The binder covers a patch of strands and loops, with a little helix at its edge, on a MoaD/ThiS family protein from Chloroflexota. Aromatic and aliphatic side chains make up much of this surface, with arginines alongside. The binder is a 71-residue minibinder that meets it with two helices. All structures and effects on binding here are computed, not measured.

Target sequence: MEIKVYATLRPIVGAPSVHLNGASEMTVAQMLAALYEKFPDLKPELHKGREDLHPAIHILINGRDMRYIDGQQTRLSPGDEVRIFPPVGGGRR

Starting design: MSLEEKLKKVEYVVGKGMNVALSIVLNIFGKLKEEGFDPEKVSKMSDEIIEFIDKIFDKIMKKLKKKVKNQ

Co-folded model of the target and the binder:
């Protein structure tokens, strides 16, 4: 499964995309957990100090925002294209 | 500031600008879907525009890094 990251997420990952050799199906929540374990600095950038994902982030599965599918419970297949966009603005201090 | 620090700062500043540009595009197409436009057609259009913006910002990033290295 290939996960494209954009903007401020790219320096954290060190590349335009991440390849996860995951199980055949995982949820978006499970994908995020795997990404945070591999790249811990993704979590503060996507949460911006919140307990959950910042409401301004976008995660697109084959061009569809996960919020219009099943949110973080959306199931992903190995052939899916995932794009993650960070929120606008930023915490300071 | 070291060259490495300058390059990382360029990445951060350009990345913050790209966050704004992509957020605007994604918000526009998200609103079109909420207004009842065909979600598959809107998604295909947004993908093309996102890729175009990505390429523009990649070029900006590369040019600025090159200038910093030549200073």
């Amino acid at each position: 499964m290939e996960i494209k990251v954009y903007a401020t997420l790219r320096p954290i990952v060190g590349a335009p995309s991440v390849h996860l050799n995951g199980a055949s199906e995982m949820t978006v929540a499970q994908m995020l957990a795997a990404l945070y374990e591999k790249f811990p600095d993704l979590k503060p950038e996507l949460h911006k100090g919140r307990e959950d994902l910042h409401p301004a982030i976008h995660i697109l599965i084959n061009g569809r925002d996960m919020r219009y599918i099943d949110g973080q419970q959306t199931r992903l297949s190995p052939g899916d294209e995932v794009r993650i966009f960070p929120p606008v603005g930023g915490g300071r201090r | 500031m070291s060259l490495e620090e300058k390059l990382k700062k360029v990445e951060y500043v350009v990345g913050k600008g790209m966050n704004v540009a992509l957020s605007i595009v994604l918000n526009i197409f998200g609103k079109l879907k909420e207004e009842g436009f065909d979600p598959e057609k809107v998604s295909k259009m947004s993908d093309e525009i996102i890729e175009f913006i990505d390429k523009i910002f990649d070029k900006i990033m590369k040019k600025l890094k090159k200038k910093v290295k030549n200073q």

The first candidate carries G15N in helix 1, where the binder's Gly15 only grazes target Ala7 and Thr8. Set against the starting design, it is a stronger predicted binder and becomes the running best. Asn15 rests against both residues, probably filling space that glycine leaves empty.

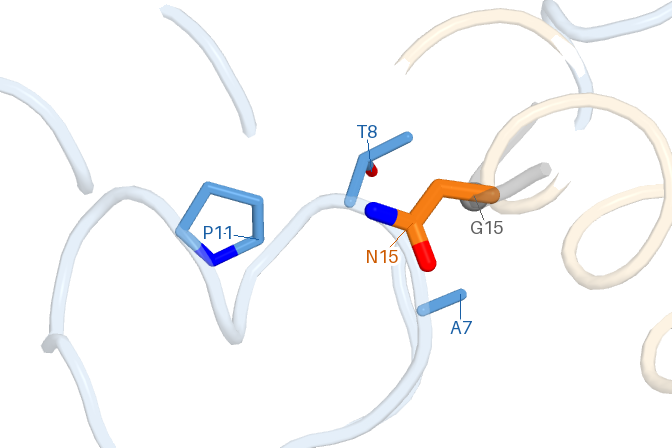
G15N beside target Ala7, Thr8 and Pro11, with the old residue gray, the new one orange and target residues blue. Only one of the repeated predictions is pictured each time, with dashes for its possible hydrogen bonds; some don't hold up in repeat predictions, and the text doesn't count them.

The next candidate pairs M18E with S43N. Binder Met18, in helix 1, lies against target Ala7, while Ser43, in helix 2, hydrogen-bonds to the backbone of target Gly63. Introduced together, the mutations have no appreciable effect on predicted binding and are not kept. Glu18 still meets target Ala7, while Asn43 gives up the hydrogen bond and merely brushes target Gly63 and Arg64.

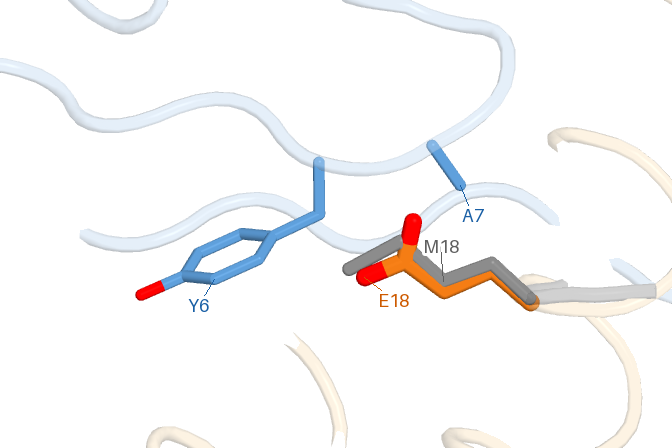
M18E beside target Tyr6 and Ala7.

V20H replaces a helix 1 valine that has no steady contact with the target. With it in place, the binder is expected to bind about the same, so Val20 stays. His20 reaches target Val88, but that contact apparently adds little.

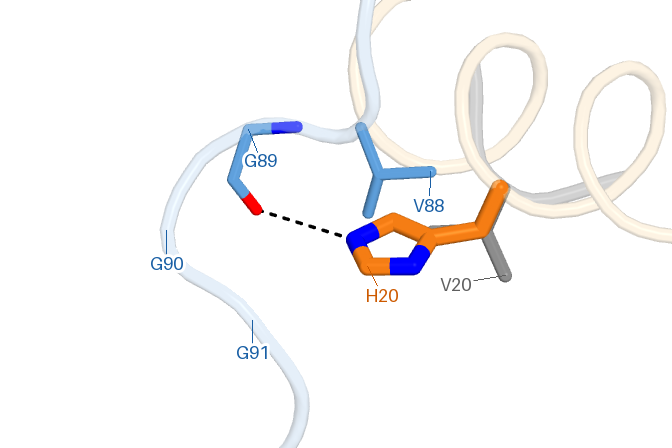
V20H near target Val88 and Gly89 to Gly91.

V20A changes the same valine, and comes with L26R, which replaces a helix 1 leucine seated on target His58 and Phe85. The pair is strongly unfavorable for predicted binding and is dropped. The model cannot place the binder reliably, so there are no new contacts to read. Forcing a charge against the target's rings is a plausible cause, though neither mutation is tested alone.

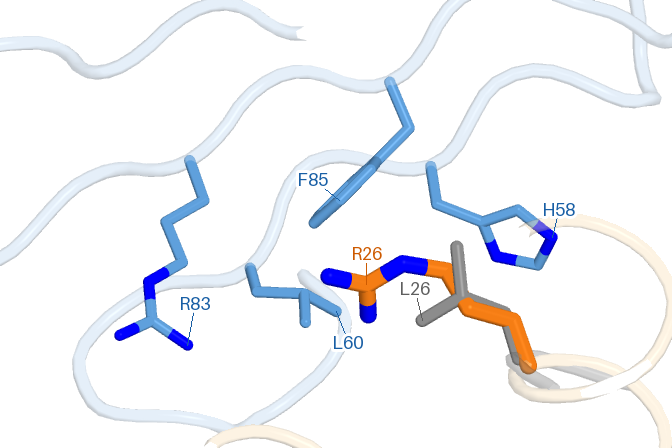
L26R laid onto the earlier design's pose, with target His58, Leu60, Arg83 and Phe85.

V13Q puts an amide in place of Val13, a helix 1 residue that does not engage the target. Predicted affinity shows no real departure from the running best, which stands. Gln13 finds no partner on the target either.

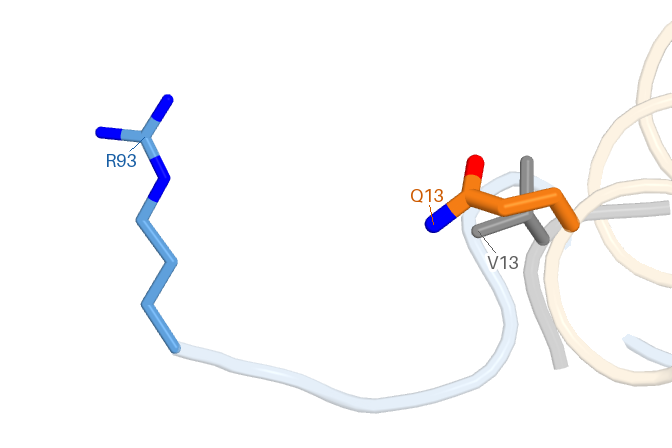
V13Q with target Arg93.

N19W replaces a helix 1 asparagine that hydrogen-bonds to the backbone and side chain of target Thr8 and nestles against Thr8 and Pro86. Set against the running best, this variant is a far weaker predicted binder and is discarded. No reliable bound arrangement emerges. The indole is probably too bulky for the space beside these target loops.

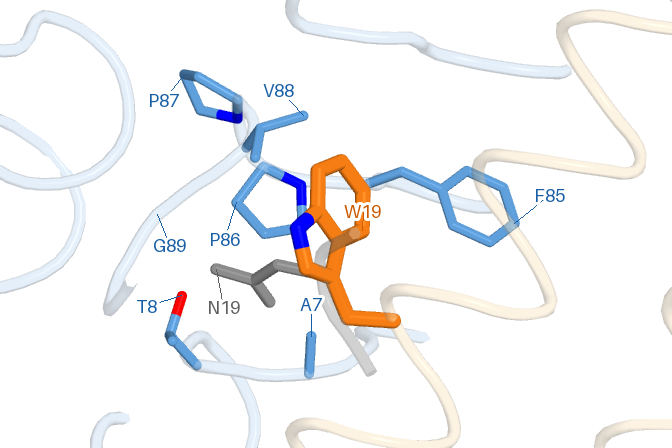
N19W among target Ala7, Thr8 and Phe85 to Gly89.

M61L alters a helix 2 methionine with no lasting target contact. In this binder it leaves computed binding essentially unchanged and is not kept. Leu61 likewise stays clear of the interface.

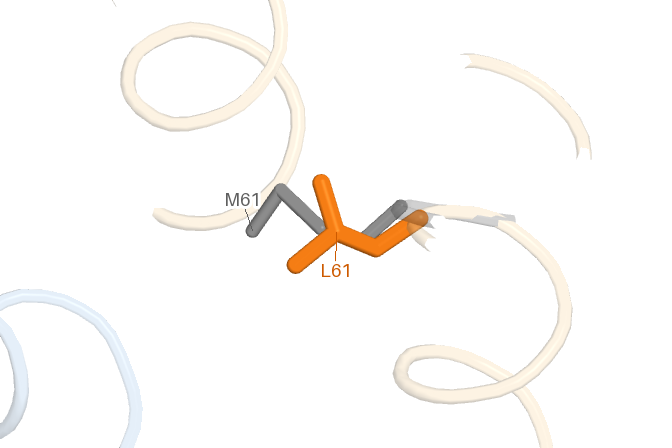
M61L, with no target residue close enough to draw.

S46R lengthens Ser46, a helix 2 residue with no steady partner on the target. With it in place, the binder is predicted to bind far better, and this becomes the running best. Arg46 hydrogen-bonds to the backbone of target Gly63, while binder Ser43 loses its own bond there. The long side chain may reach that backbone with better geometry, enough to outweigh the like charge of target Arg83 nearby.

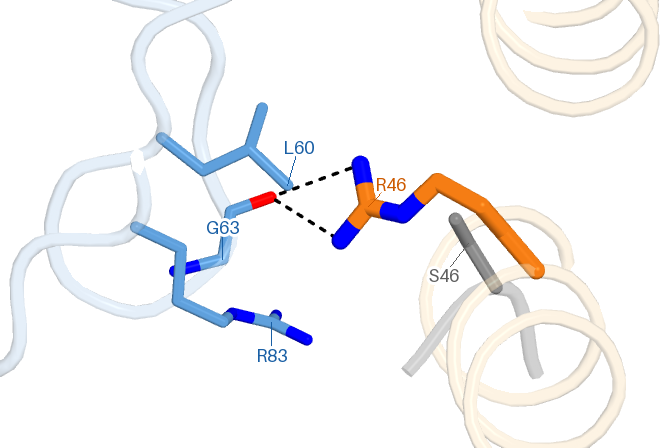
S46R beside target Leu60, Gly63 and Arg83.

E11Y and L22F come together in helix 1, where Glu11 leans on target Pro11 and Leu22 sits on target Tyr6 and Phe85. The combination is unfavorable for predicted binding and is dropped. Tyr11 only skims the proline, while Phe22 keeps both aromatic partners and adds target Ala7. Target Tyr6 loses its contact with binder Ile50 and gains one with binder Asp54. Either looser packing at the proline or crowding around the tyrosine could explain the decline.

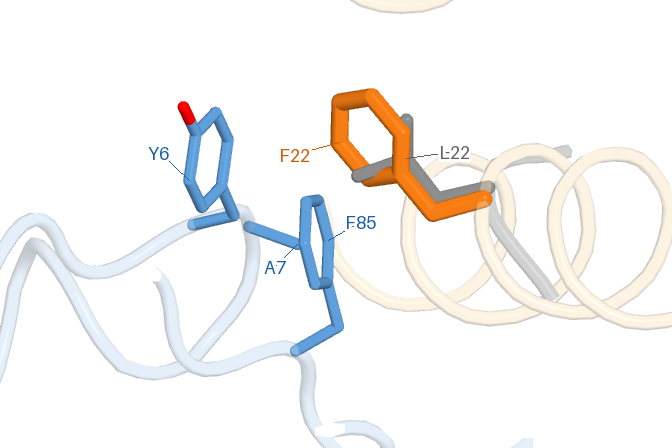
L22F beside target Tyr6, Ala7 and Phe85.

N19A trims the binder's Asn19, which still hydrogen-bonds to target Thr8 and touches target Pro86. Predicted affinity improves over the running best, and the mutation is carried forward. Ala19 makes only glancing contact with target Ala7, Pro86 and Val88, so the contacts alone do not explain the gain. Perhaps the hydrogen bonds fail to repay the cost of burying an amide, and alanine also suits a helix better.

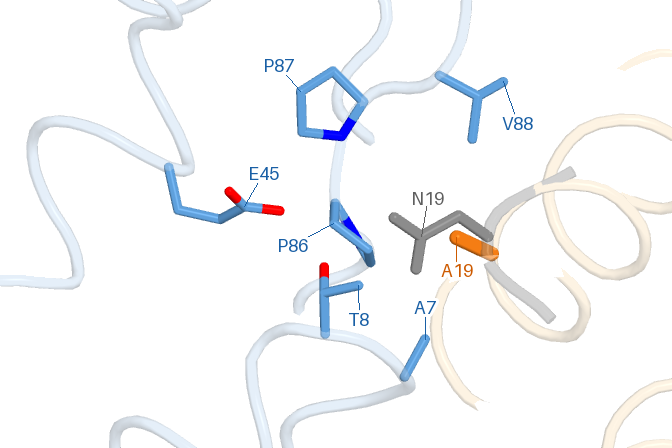
N19A near target Ala7, Thr8, Pro86 and Val88.

L26S puts a small polar residue where binder Leu26 covers target His58 and Phe85. Compared with the running best, the variant is a much weaker binder in the model and is rejected. Its placement on the target is uncertain. As a lone mutation, it suggests that nonpolar bulk here anchors the interface.

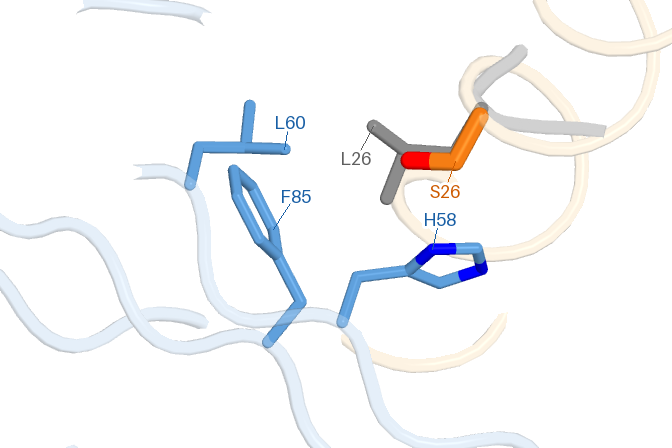
L26S laid onto the earlier design's pose, with target His58, Leu60 and Phe85.

E51M removes a charge from helix 2. Glu51 bonds to target Tyr6 and Arg83 in the starting design but has no steady contact in the running best. The mutation has little effect on predicted binding and is left out. Met51 picks up nothing, and the early polar contacts appear dispensable at this stage.

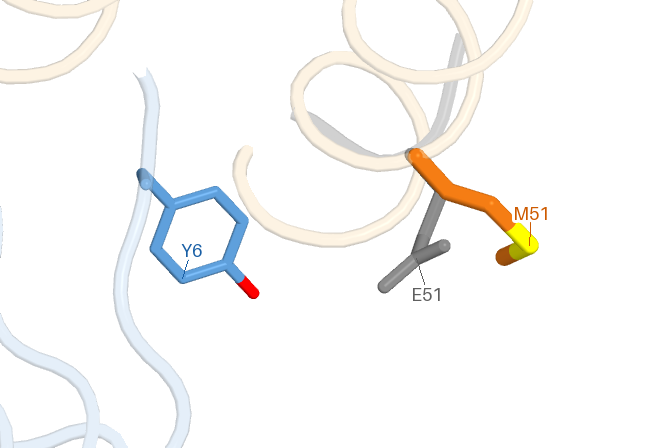
E51M near target Tyr6.

The next candidate combines L26F with S43N. Binder Leu26 rests on target His58 and Phe85, and binder Ser43 now only grazes target Gly63. With both mutations in place, the binder is expected to bind better, and both enter the running best. Phe26 keeps the leucine's partners and adds target Leu60, which binder Arg46 now also contacts, while Asn43 remains marginal. Broader aromatic packing is the likelier explanation, but no candidate separates the two mutations.

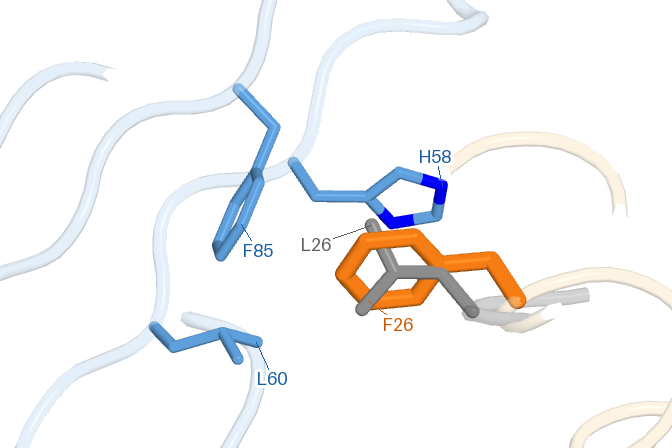
L26F against target His58, Leu60 and Phe85.

K66E reverses the charge of Lys66, which lies late in helix 2 and off the interface. It is neutral for predicted binding and is not adopted. Glu66 is presumably too distant from the target for its charge to matter.

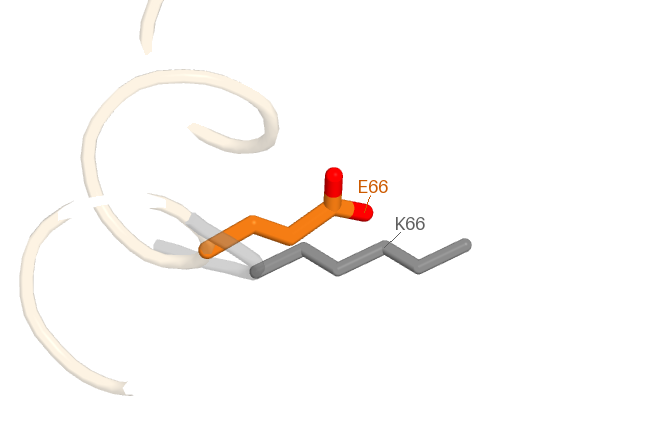
K66E, with no target residue near enough to show.

I49A shortens Ile49, a helix 2 residue without a stable target contact. Computed affinity stays level with the running best, which is retained. Ala49 does not engage the target either.

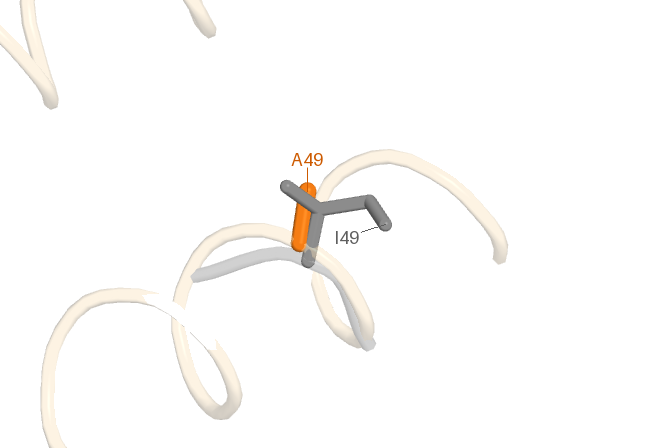
I49A, with no target residue within drawing distance.

N15Y enlarges binder Asn15, which by now lies against target Ala7, Thr8 and Pro11. Set against the running best, the variant is a roughly equivalent predicted binder, so asparagine stays. Tyr15 keeps those contacts and extends to target Arg10, suggesting that the smaller side chain already fills the useful space.

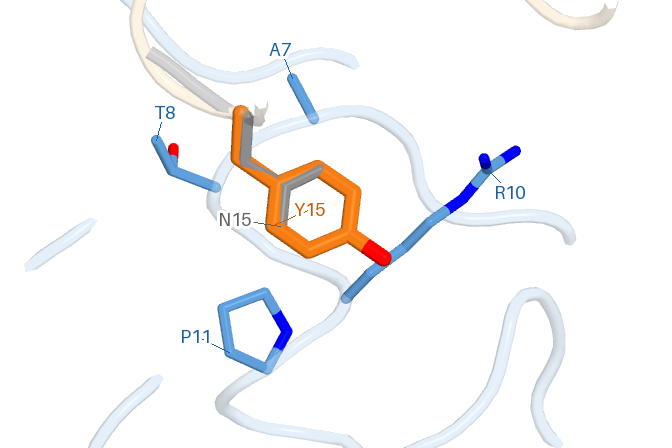
N15Y beside target Ala7, Thr8, Arg10 and Pro11.

I24F swaps a ring for Ile24, a helix 1 residue with no steady hold on the target. Introduced into this binder, it makes no appreciable difference to predicted binding and is not kept. Phe24 also forms no lasting contact.

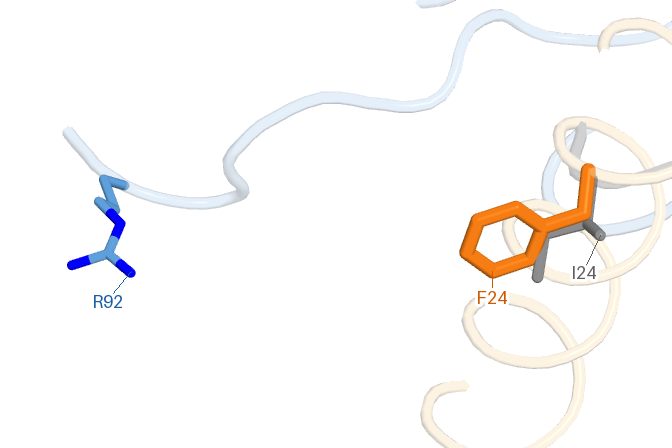
I24F with target Arg92.

The overall best design carries G15N, N19A, L26F, S43N and S46R. It is predicted to bind far better than the starting design, and its interface is modelled with confidence.

Final design: MSLEEKLKKVEYVVNKGMAVALSIVFNIFGKLKEEGFDPEKVNKMRDEIIEFIDKIFDKIMKKLKKKVKNQ

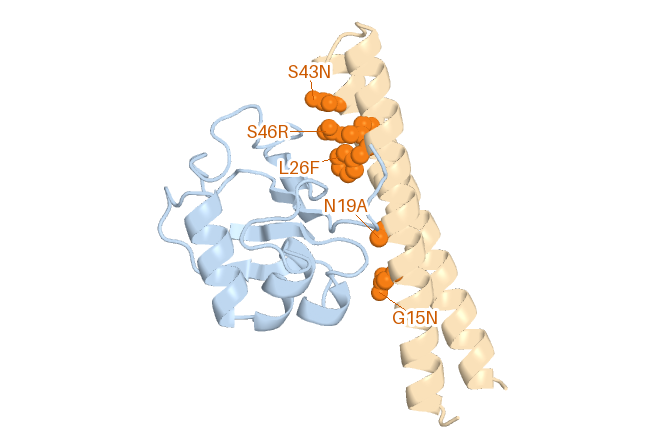
The final complex, with the target pale blue, the binder pale orange and side chains that differ from the start as orange spheres.

For this target, the predictions favor a nonpolar center, with binder Leu22 and Ile50 on target Tyr6 and Phe85, and a large hydrophobic residue at binder position 26. Phenylalanine there, tested only alongside S43N, spans target His58, Leu60 and Phe85. Beside the target loop holding Ala7 and Thr8, they favor more than glycine at binder position 15, where asparagine and tyrosine do about equally well, and a small residue such as alanine at position 19. On helix 2, they strongly favor Arg46 reaching the backbone of target Gly63. Binder Asp47 and Asp54 form salt bridges with target Arg83 and Arg10, respectively, though no mutation tests their worth.

Changes at binder positions 13, 24, 49, 51, 61 and 66 make little predicted difference. The predictions argue against tryptophan at 19 and serine at 26, and, less certainly because they come in pairs, against arginine at 26 and the aromatic replacements at 11 and 22.